A minibinder for a Caldilineaceae phosphatase domain protein

The target is a phosphotyrosine protein phosphatase I domain-containing protein from a Caldilineaceae bacterium, possibly a single domain of it: MPSILIVCTANQCRSPLGEALLRQLLQADAKGADWQVESAGTWATNGRSAHPDMCIAAEESGLDLYQHQARNVDAISLEQYNLILTMEQSHKEALQIEFPSIRNRVFLLSEMLGVTYDIPDPIGGPLDDYRATVRELKRLLQLSLPRIIELTQST

The starting design is a minibinder of 63 residues: SKEETLNALRQRLVALRKARRKAVAAMSKSGGEEYEKLEREEDELFAQFIATGLALLRVRNAQ

The predicted pose of the binder on its target:
Amino acid sequence: MPSILIVCTANQCRSPLGEALLRQLLQADAKGADWQVESAGTWATNGRSAHPDMCIAAEESGLDLYQHQARNVDAISLEQYNLILTMEQSHKEALQIEFPSIRNRVFLLSEMLGVTYDIPDPIGGPLDDYRATVRELKRLLQLSLPRIIELTQST
Amino acid sequence: SKEETLNALRQRLVALRKARRKAVAAMSKSGGEEYEKLEREEDELFAQFIATGLALLRVRNAQ
């Protein structure tokens, strides 16, 4: 069963949101409907909930993050994933050095569109920053879905 | 060179994550004043991790 991991820093905002969004998009797609999507963080505390404001903003878009439990990348086997998508370039490059066996499966999310930029962390901002993150990731993942499917099938 | 700088920053990110693992493990075996000291150390490591990541992006995107 193909599987995709989404990585941010804390696994409390961007990556749980990205996990839920990508799962929803794949469930509607003929090729990826039963693929697994999970998330983790490069600096996460295992067992923490998604940030309350992230949960509120996601819920406004029909996404339920209330059951999410954060995981550090140290607590999982990265080798099980066909594709690893990071929110930041620093996440990608640190993982590639630290885990050589998966280096060719790690991509910055924006690279799916042929560009290089980080998805900002909304932490510490007002609720509207979390809402903006939902809009940005929704658009980015929708546009990226064909490339995500292609890469996942080729690994 | 640019590539040497990027490599140093990459290694710094990895080293900071290793230092975090040590601090967190020590915190789980501590209490009171020692726990609070370790918590402040972990906070400083986190600040360095964020700053190093920003520096890496800036260097990578530099002309």

The site combines target loops, carrying Thr9, Thr42 through Thr45, Asn72 and Asp118, with helical surface around Asp74 and from Gln89 to Glu98. It offers nonpolar surface at Trp43, Ala94 and Ile97 among several acidic side chains, and the binder lays two helices against it. All structures and changes in binding described here are computed, and none is measured. Each mutant is built on, and compared with, the best design so far, called the working design.

1. The short version for arginine 20 to histidine with arginine 60 to proline: likely worse binding. Binder Arg20 lies against target Trp43 and hydrogen bonds to the Ala44 backbone, while binder Arg60 touches target Gln89 and forms a salt bridge with Glu93. The mutant cannot be placed reliably. Histidine may lack the reach, and proline may disturb the end of the second helix.

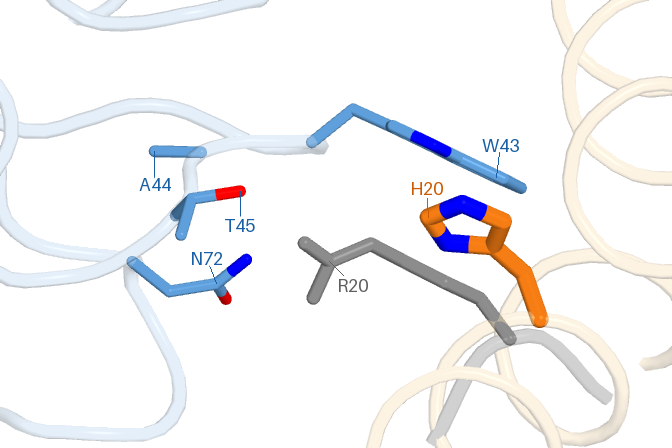
Arginine 20 to histidine, overlaid on the earlier pose, with the old side chain gray, the new one orange, and target Trp43, Ala44, Thr45 and Asn72 blue. The close-ups each come from a single predicted structure, whose polar contacts are dashed; the text goes by what most predictions agree on, which may be fewer bonds.

2. Predicted affinity for glutamine 11 to tyrosine with phenylalanine 49 to tyrosine is greatly improved. Binder Gln11 only grazes target Ile97, whereas tyrosine rests against it. Binder Tyr49 keeps the ring contact with target Trp43 and adds a hydrogen bond to Thr42, and binder Val14 gains contact with target Ala94. Both the broader packing and the added hydroxyl plausibly help, though their shares cannot be separated. This becomes the working design.

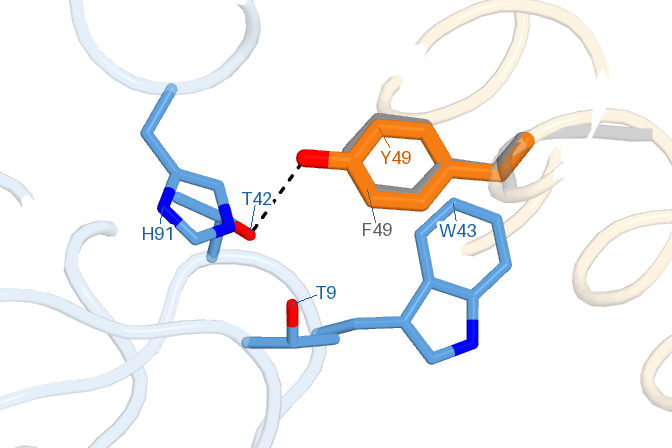
Phenylalanine 49 to tyrosine, with target Thr9, Thr42, Trp43 and His91.

3. For the mutant combining aspartate 43 to glutamate, alanine 51 to glycine and leucine 56 to phenylalanine, predicted affinity falls sharply. Of the original binder residues, only Leu56 steadily touches the target, at Glu93. No dependable pose emerges, so crowding by phenylalanine and loosening of the helix by glycine remain conjectures.

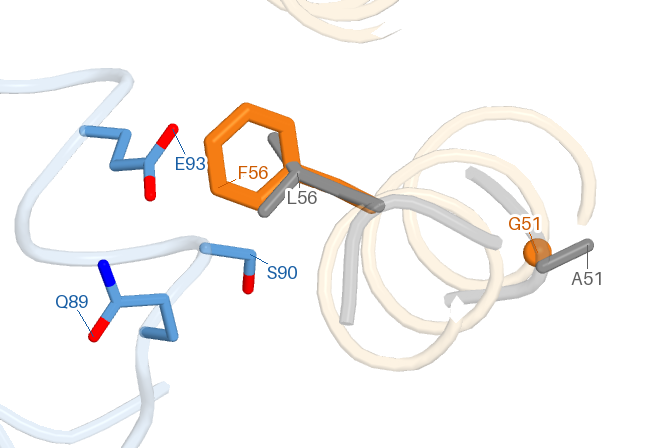
Leucine 56 to phenylalanine and alanine 51 to glycine, overlaid on the earlier pose, with target Gln89, Ser90 and Glu93.

4. With leucine 13 to asparagine and arginine 20 to lysine, affinity will probably decrease a great deal. Binder Leu13 sits against target Ser90 and Ala94, but asparagine merely brushes Ser90. Lysine retains target Trp43 and the Ala44 backbone, yet lacks the hydrogen bond that the working design's Arg20 makes to target Thr45. Binder Val14, Leu56 and Leu57 also lose contacts, suggesting a looser fit along both helices.

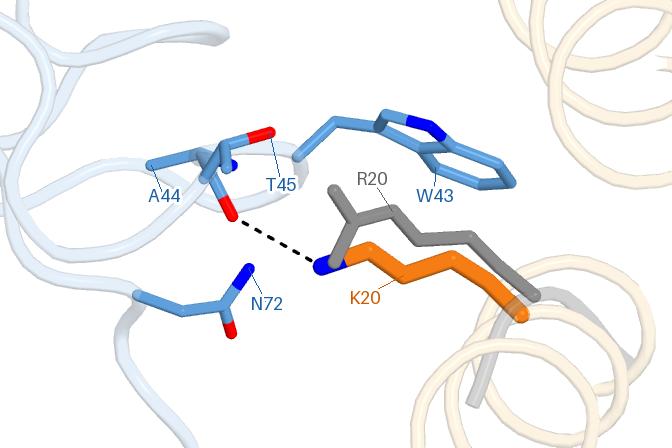
Arginine 20 to lysine, with target Trp43, Ala44, Thr45 and Asn72.

5. The short version for arginine 17 to alanine with arginine 60 to methionine: likely no real change in binding. Binder Arg17 lies against target Trp43, hydrogen bonds to Asn72 and the Thr42 backbone, and forms salt bridges with Asp74 and Glu98. Binder Arg60 engages target Gln89 and Glu93. Neither replacement holds a steady contact, so the contacts do not explain the level result. The binder adopts a different pose, which tells us little about whether the original one could spare these arginines. The working design stays.

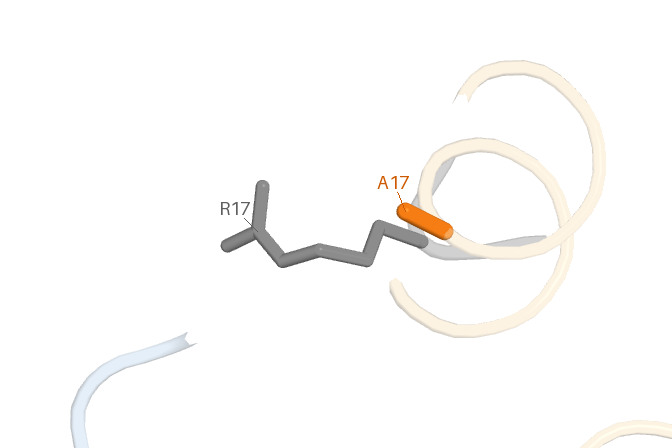
Arginine 17 to alanine, with the old binder overlaid on the new pose and no target residue near enough to draw.

6. Predicted affinity for tyrosine 11 to glutamine, tyrosine 49 to phenylalanine and leucine 54 to tyrosine is badly compromised. The reversions give up the packing against target Ile97 and the hydrogen bond to Thr42. Binder position 54 has no lasting contact in either form, so the result supports the value of the tyrosine pair, although Tyr54 could carry its own cost.

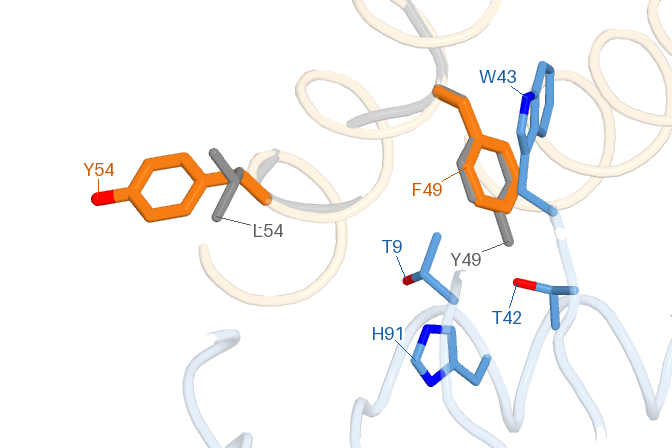
Tyrosine 49 to phenylalanine and leucine 54 to tyrosine, with target Thr9, Thr42, Trp43 and His91.

7. For arginine 21 to tyrosine with leucine 45 to glutamate, predicted affinity falls relative to the working design. Binder Arg21 forms salt bridges with target Asp74 and Glu98, whereas tyrosine hardly reaches Asp74. Binder Glu45 still meets target Trp43, as leucine does, but brings a charge to the indole ring, probably a poorer match. Either substitution could be responsible.

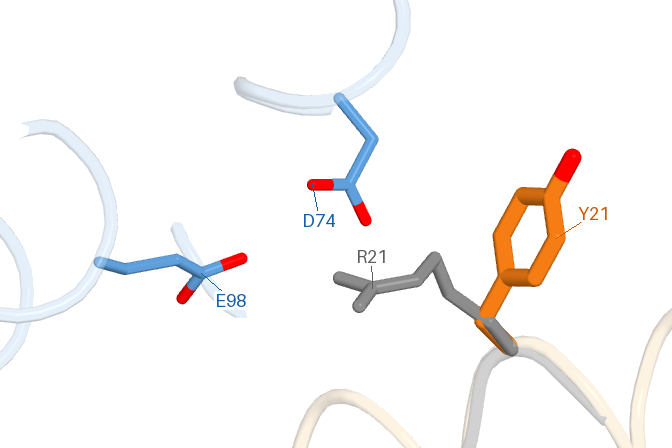
Arginine 21 to tyrosine, with target Asp74 and Glu98.

8. With tyrosine 49 to tryptophan and arginine 60 to asparagine, affinity will probably decrease steeply. The mutant's position on the target is uncertain. Tryptophan is bulkier and lacks tyrosine's hydroxyl, so it may fit poorly beside target Thr42 and Trp43. The short, neutral asparagine cannot reproduce the salt bridge to target Glu93.

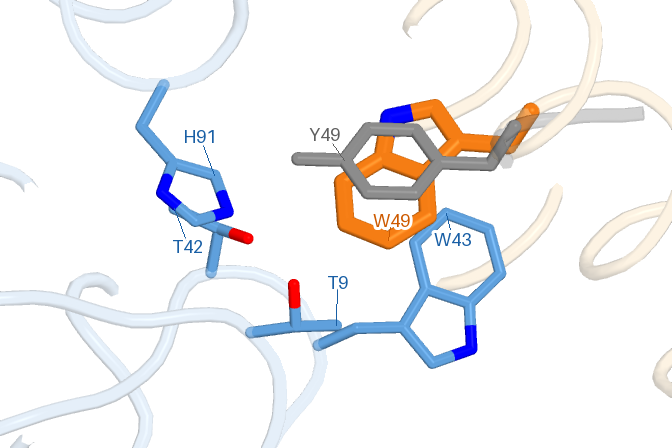
Tyrosine 49 to tryptophan, overlaid on the earlier pose, with target Thr9, Thr42, Trp43 and His91.

9. The short version for arginine 21 to alanine, glutamate 41 to arginine and isoleucine 50 to methionine: likely better binding. Alanine gives up the salt bridges to target Asp74 and Glu98, and binder positions 41 and 50 make no steady contact before or after. The contacts leave the gain unexplained. Binder Arg17 already pairs with both acids, which may make Arg21 expendable. All three substitutions enter the working design.

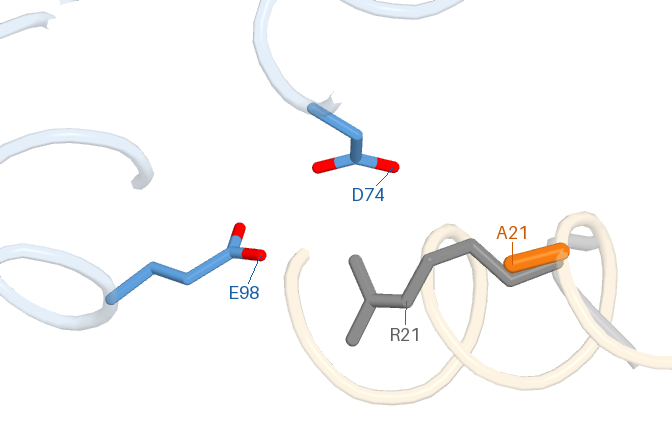
Arginine 21 to alanine, with target Asp74 and Glu98.

10. Predicted affinity for arginine 17 to phenylalanine, leucine 56 to alanine and leucine 57 to asparagine is severely compromised. Phenylalanine can supply none of the hydrogen bonds or salt bridges of binder Arg17. The other substitutions remove the leucines that rest on target Glu93 and Asp118. Without a trustworthy pose, the loss cannot be traced further.

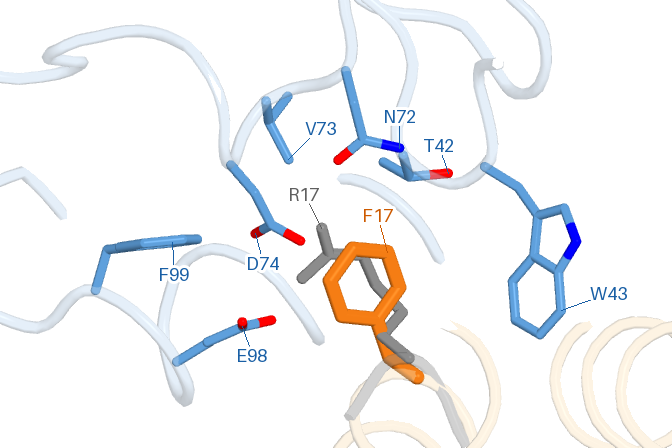
Arginine 17 to phenylalanine, overlaid on the earlier pose, with target Thr42, Trp43, Asn72, Asp74 and Glu98.

11. For arginine 17 to tryptophan with phenylalanine 46 to tyrosine, predicted affinity falls far below that of the working design. Again the complex cannot be modelled with confidence. A large neutral ring seems ill suited to replace the arginine between target Asp74 and Glu98. Tyrosine also adds a hydroxyl where binder Phe46 meets target Thr9 and Trp43, which may be unwelcome.

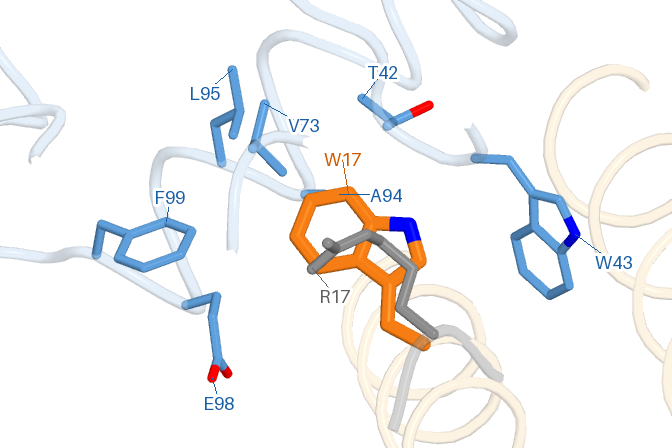
Arginine 17 to tryptophan, with target Thr42, Trp43, Val73, Ala94 and Glu98.

12. With arginine 20 to lysine and leucine 56 to glutamate, affinity will probably decrease substantially. Lysine stays against target Trp43 but loses the hydrogen bonds to Ala44 and Thr45. Binder position 56 moves from target Glu93 to Ser90, perhaps because the acids repel. Binder Arg10, Phe46 and Leu57 lose packing too, and a new salt bridge from binder Arg60 to target Asp118 apparently cannot compensate.

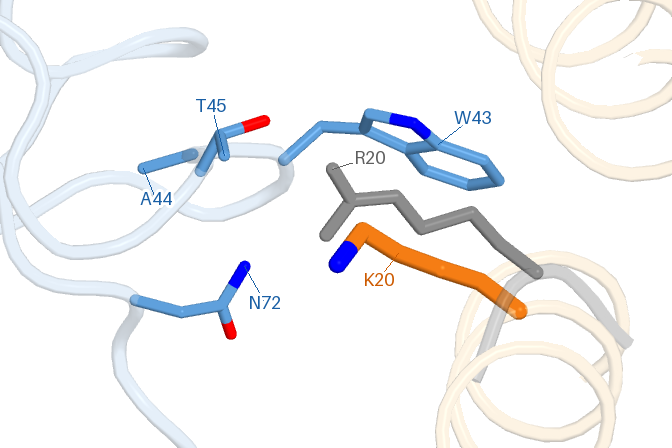
Arginine 20 to lysine, with target Trp43, Ala44, Thr45 and Asn72.

13. The short version for tyrosine 11 to alanine with leucine 16 to histidine: likely much worse binding. Alanine no longer reaches target Ile97, and binder Val14 parts from target Ala94. Histidine keeps leucine's contact with target Trp43 but is more polar. Together they appear to weaken the first helix's hydrophobic face.

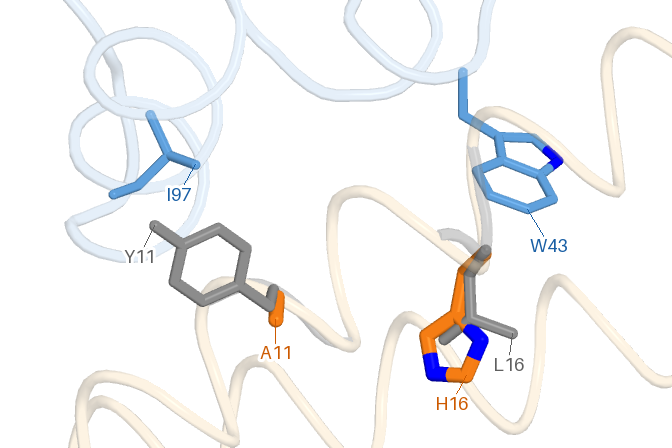
Leucine 16 to histidine and tyrosine 11 to alanine, with target Trp43 and Ile97.

14. Predicted affinity for glycine 53 to histidine with leucine 57 to alanine is essentially unaltered. Where glycine only skims target Ser90, histidine presses against it and makes a hydrogen bond. Alanine, however, lets go of target Asp118, and binder Arg17, Phe46 and Leu56 lose their links to target Asn72, Thr9 and Glu93, respectively. Gains and losses may cancel, and neither substitution is kept.

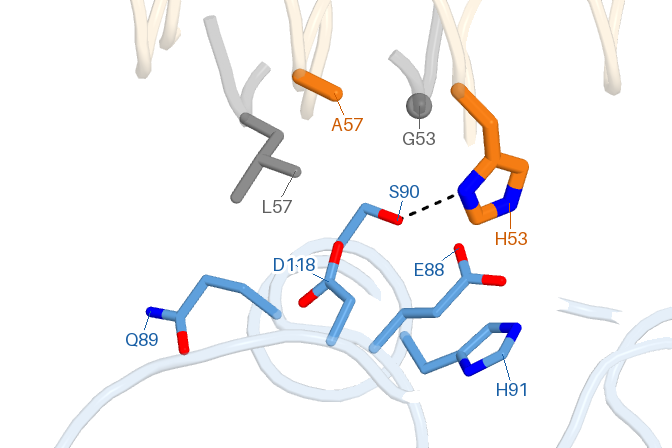
Glycine 53 to histidine and leucine 57 to alanine, with target Gln89, Ser90, His91 and Asp118.

15. For leucine 13 to phenylalanine, tyrosine 49 to histidine and arginine 60 to glutamate, predicted affinity falls steeply. The binder shifts to another pose. Its position 13 trades target Ser90 and Ala94 for Val115, and position 49 leaves target Thr42 and Trp43 for a glancing touch on Tyr117. Binder Glu60 finds no steady partner, and in the original pose it would presumably be repelled by target Glu93, with which arginine pairs.

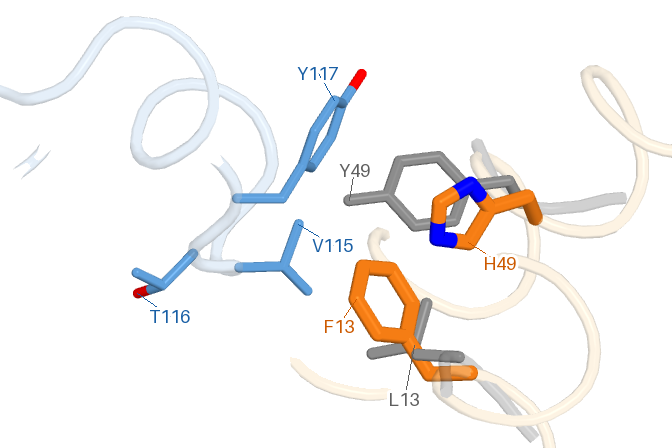
Leucine 13 to phenylalanine and tyrosine 49 to histidine, with the old binder overlaid on the new pose beside target Val115, Thr116 and Tyr117.

16. Predicted affinity for phenylalanine 46 to leucine with arginine 58 to isoleucine is improved. Leucine keeps the contact with target Trp43 and drops the one with Thr9, while binder position 58 has no steady contact either way. No new contact accounts for the gain. Leucine may suit the space or the helix better, but its effect is not isolated. Both substitutions join the working design.

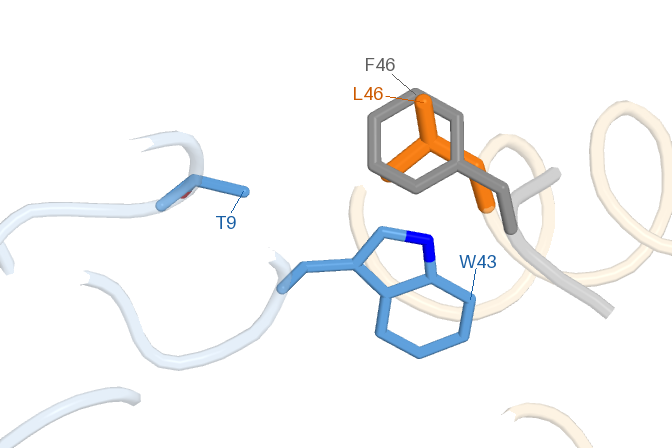
Phenylalanine 46 to leucine, with target Thr9 and Trp43.

17. With tyrosine 11 to glutamine and leucine 57 to glutamate, affinity will probably decrease sharply. Glutamine surrenders most of the contact with target Ile97, and glutamate replaces leucine's packing against target Asp118 with a nearby like charge. Binder Arg20 also loses target Thr45, and binder Leu56 loses target Gln89 and Glu93. Repulsion and reduced packing may both contribute.

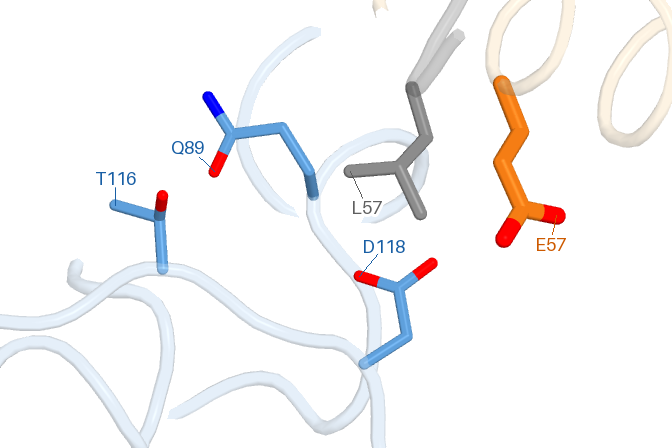
Leucine 57 to glutamate, with target Gln89, Thr116 and Asp118.

18. The short version for leucine 57 to phenylalanine with arginine 60 to threonine: likely far worse binding. Phenylalanine preserves the contact with target Asp118, but threonine abandons the salt bridge to Glu93. Binder Leu56 loses target Gln89, while binder Arg17 gains packing against target Glu98. The missing salt bridge is a plausible cause, though the larger ring is not cleared.

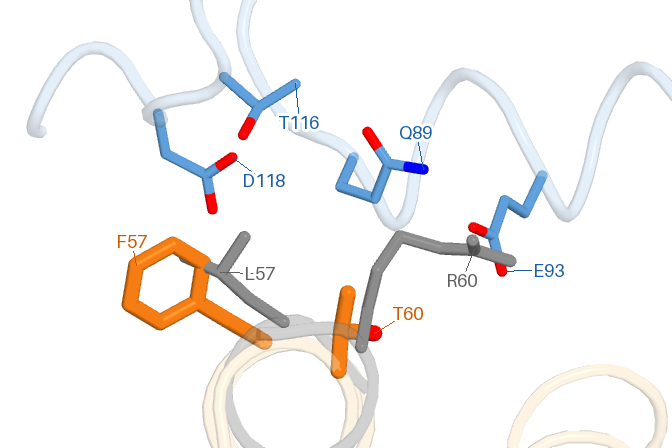
Leucine 57 to phenylalanine and arginine 60 to threonine, with target Gln89, Glu93, Thr116 and Asp118.

19. Predicted affinity for leucine 16 to isoleucine with leucine 56 to phenylalanine is heavily compromised. Binder Leu16 rests on target Trp43, and binder Leu56 fits against target Gln89, Ser90 and Glu93. The mutant has no reliable placement. Phenylalanine 56 also appears in mutant 3, hinting at limited room, but isoleucine's branching near the backbone could matter too.

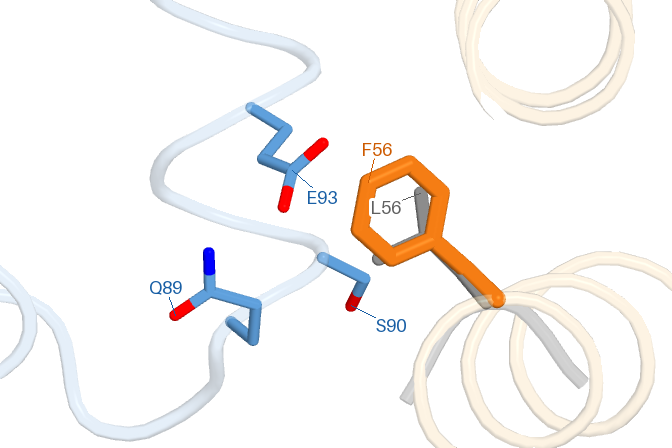
Leucine 56 to phenylalanine, overlaid on the earlier pose, with target Gln89, Ser90 and Glu93.

The best design overall is mutant 16: SKEETLNALRYRLVALRKARAKAVAAMSKSGGEEYEKLERREDELLAQYMATGLALLIVRNAQ

It carries Tyr11 and Tyr49 from mutant 2, Ala21, Arg41 and Met50 from mutant 9, and its own Leu46 and Ile58. Its interface is modelled with confidence, and its predicted binding is far better than the starting design's.

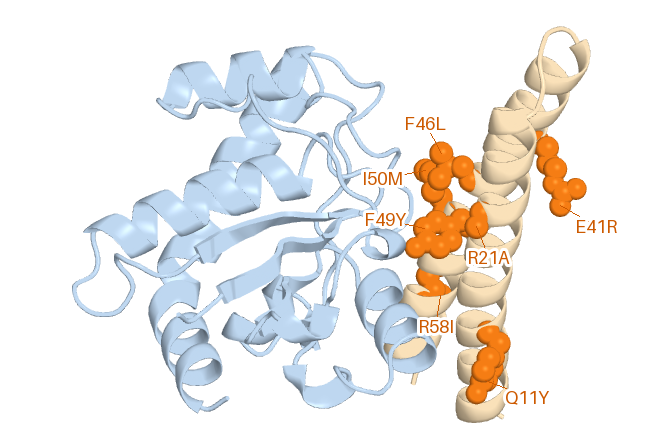
The final complex, with the target pale blue, the binder pale orange, and side chains that differ from the start as orange spheres.

The predictions favor a binder that surrounds target Trp43 with leucines at 16, 45 and 46 and with side chains that both pack and hydrogen bond: Arg17, Arg20 and Tyr49. They also favor covering target Ala94 and Ile97 with binder Tyr11, Leu13 and Val14. Positive charge belongs at binder Arg17, facing target Asp74 and Glu98, and at binder Arg10 and Arg60, facing target Glu93, while position 21 can do without it. Leucines at binder positions 56 and 57 complete the interface.

Because every mutant combines substitutions, the warnings for individual positions are inferences. On the binder, the predictions argue against acids at 45, 56, 57 and 60, aromatic rings at 17 and 56, lysine or histidine at 20, polar residues at 13 and 16, and giving up the tyrosine at either 11 or 49.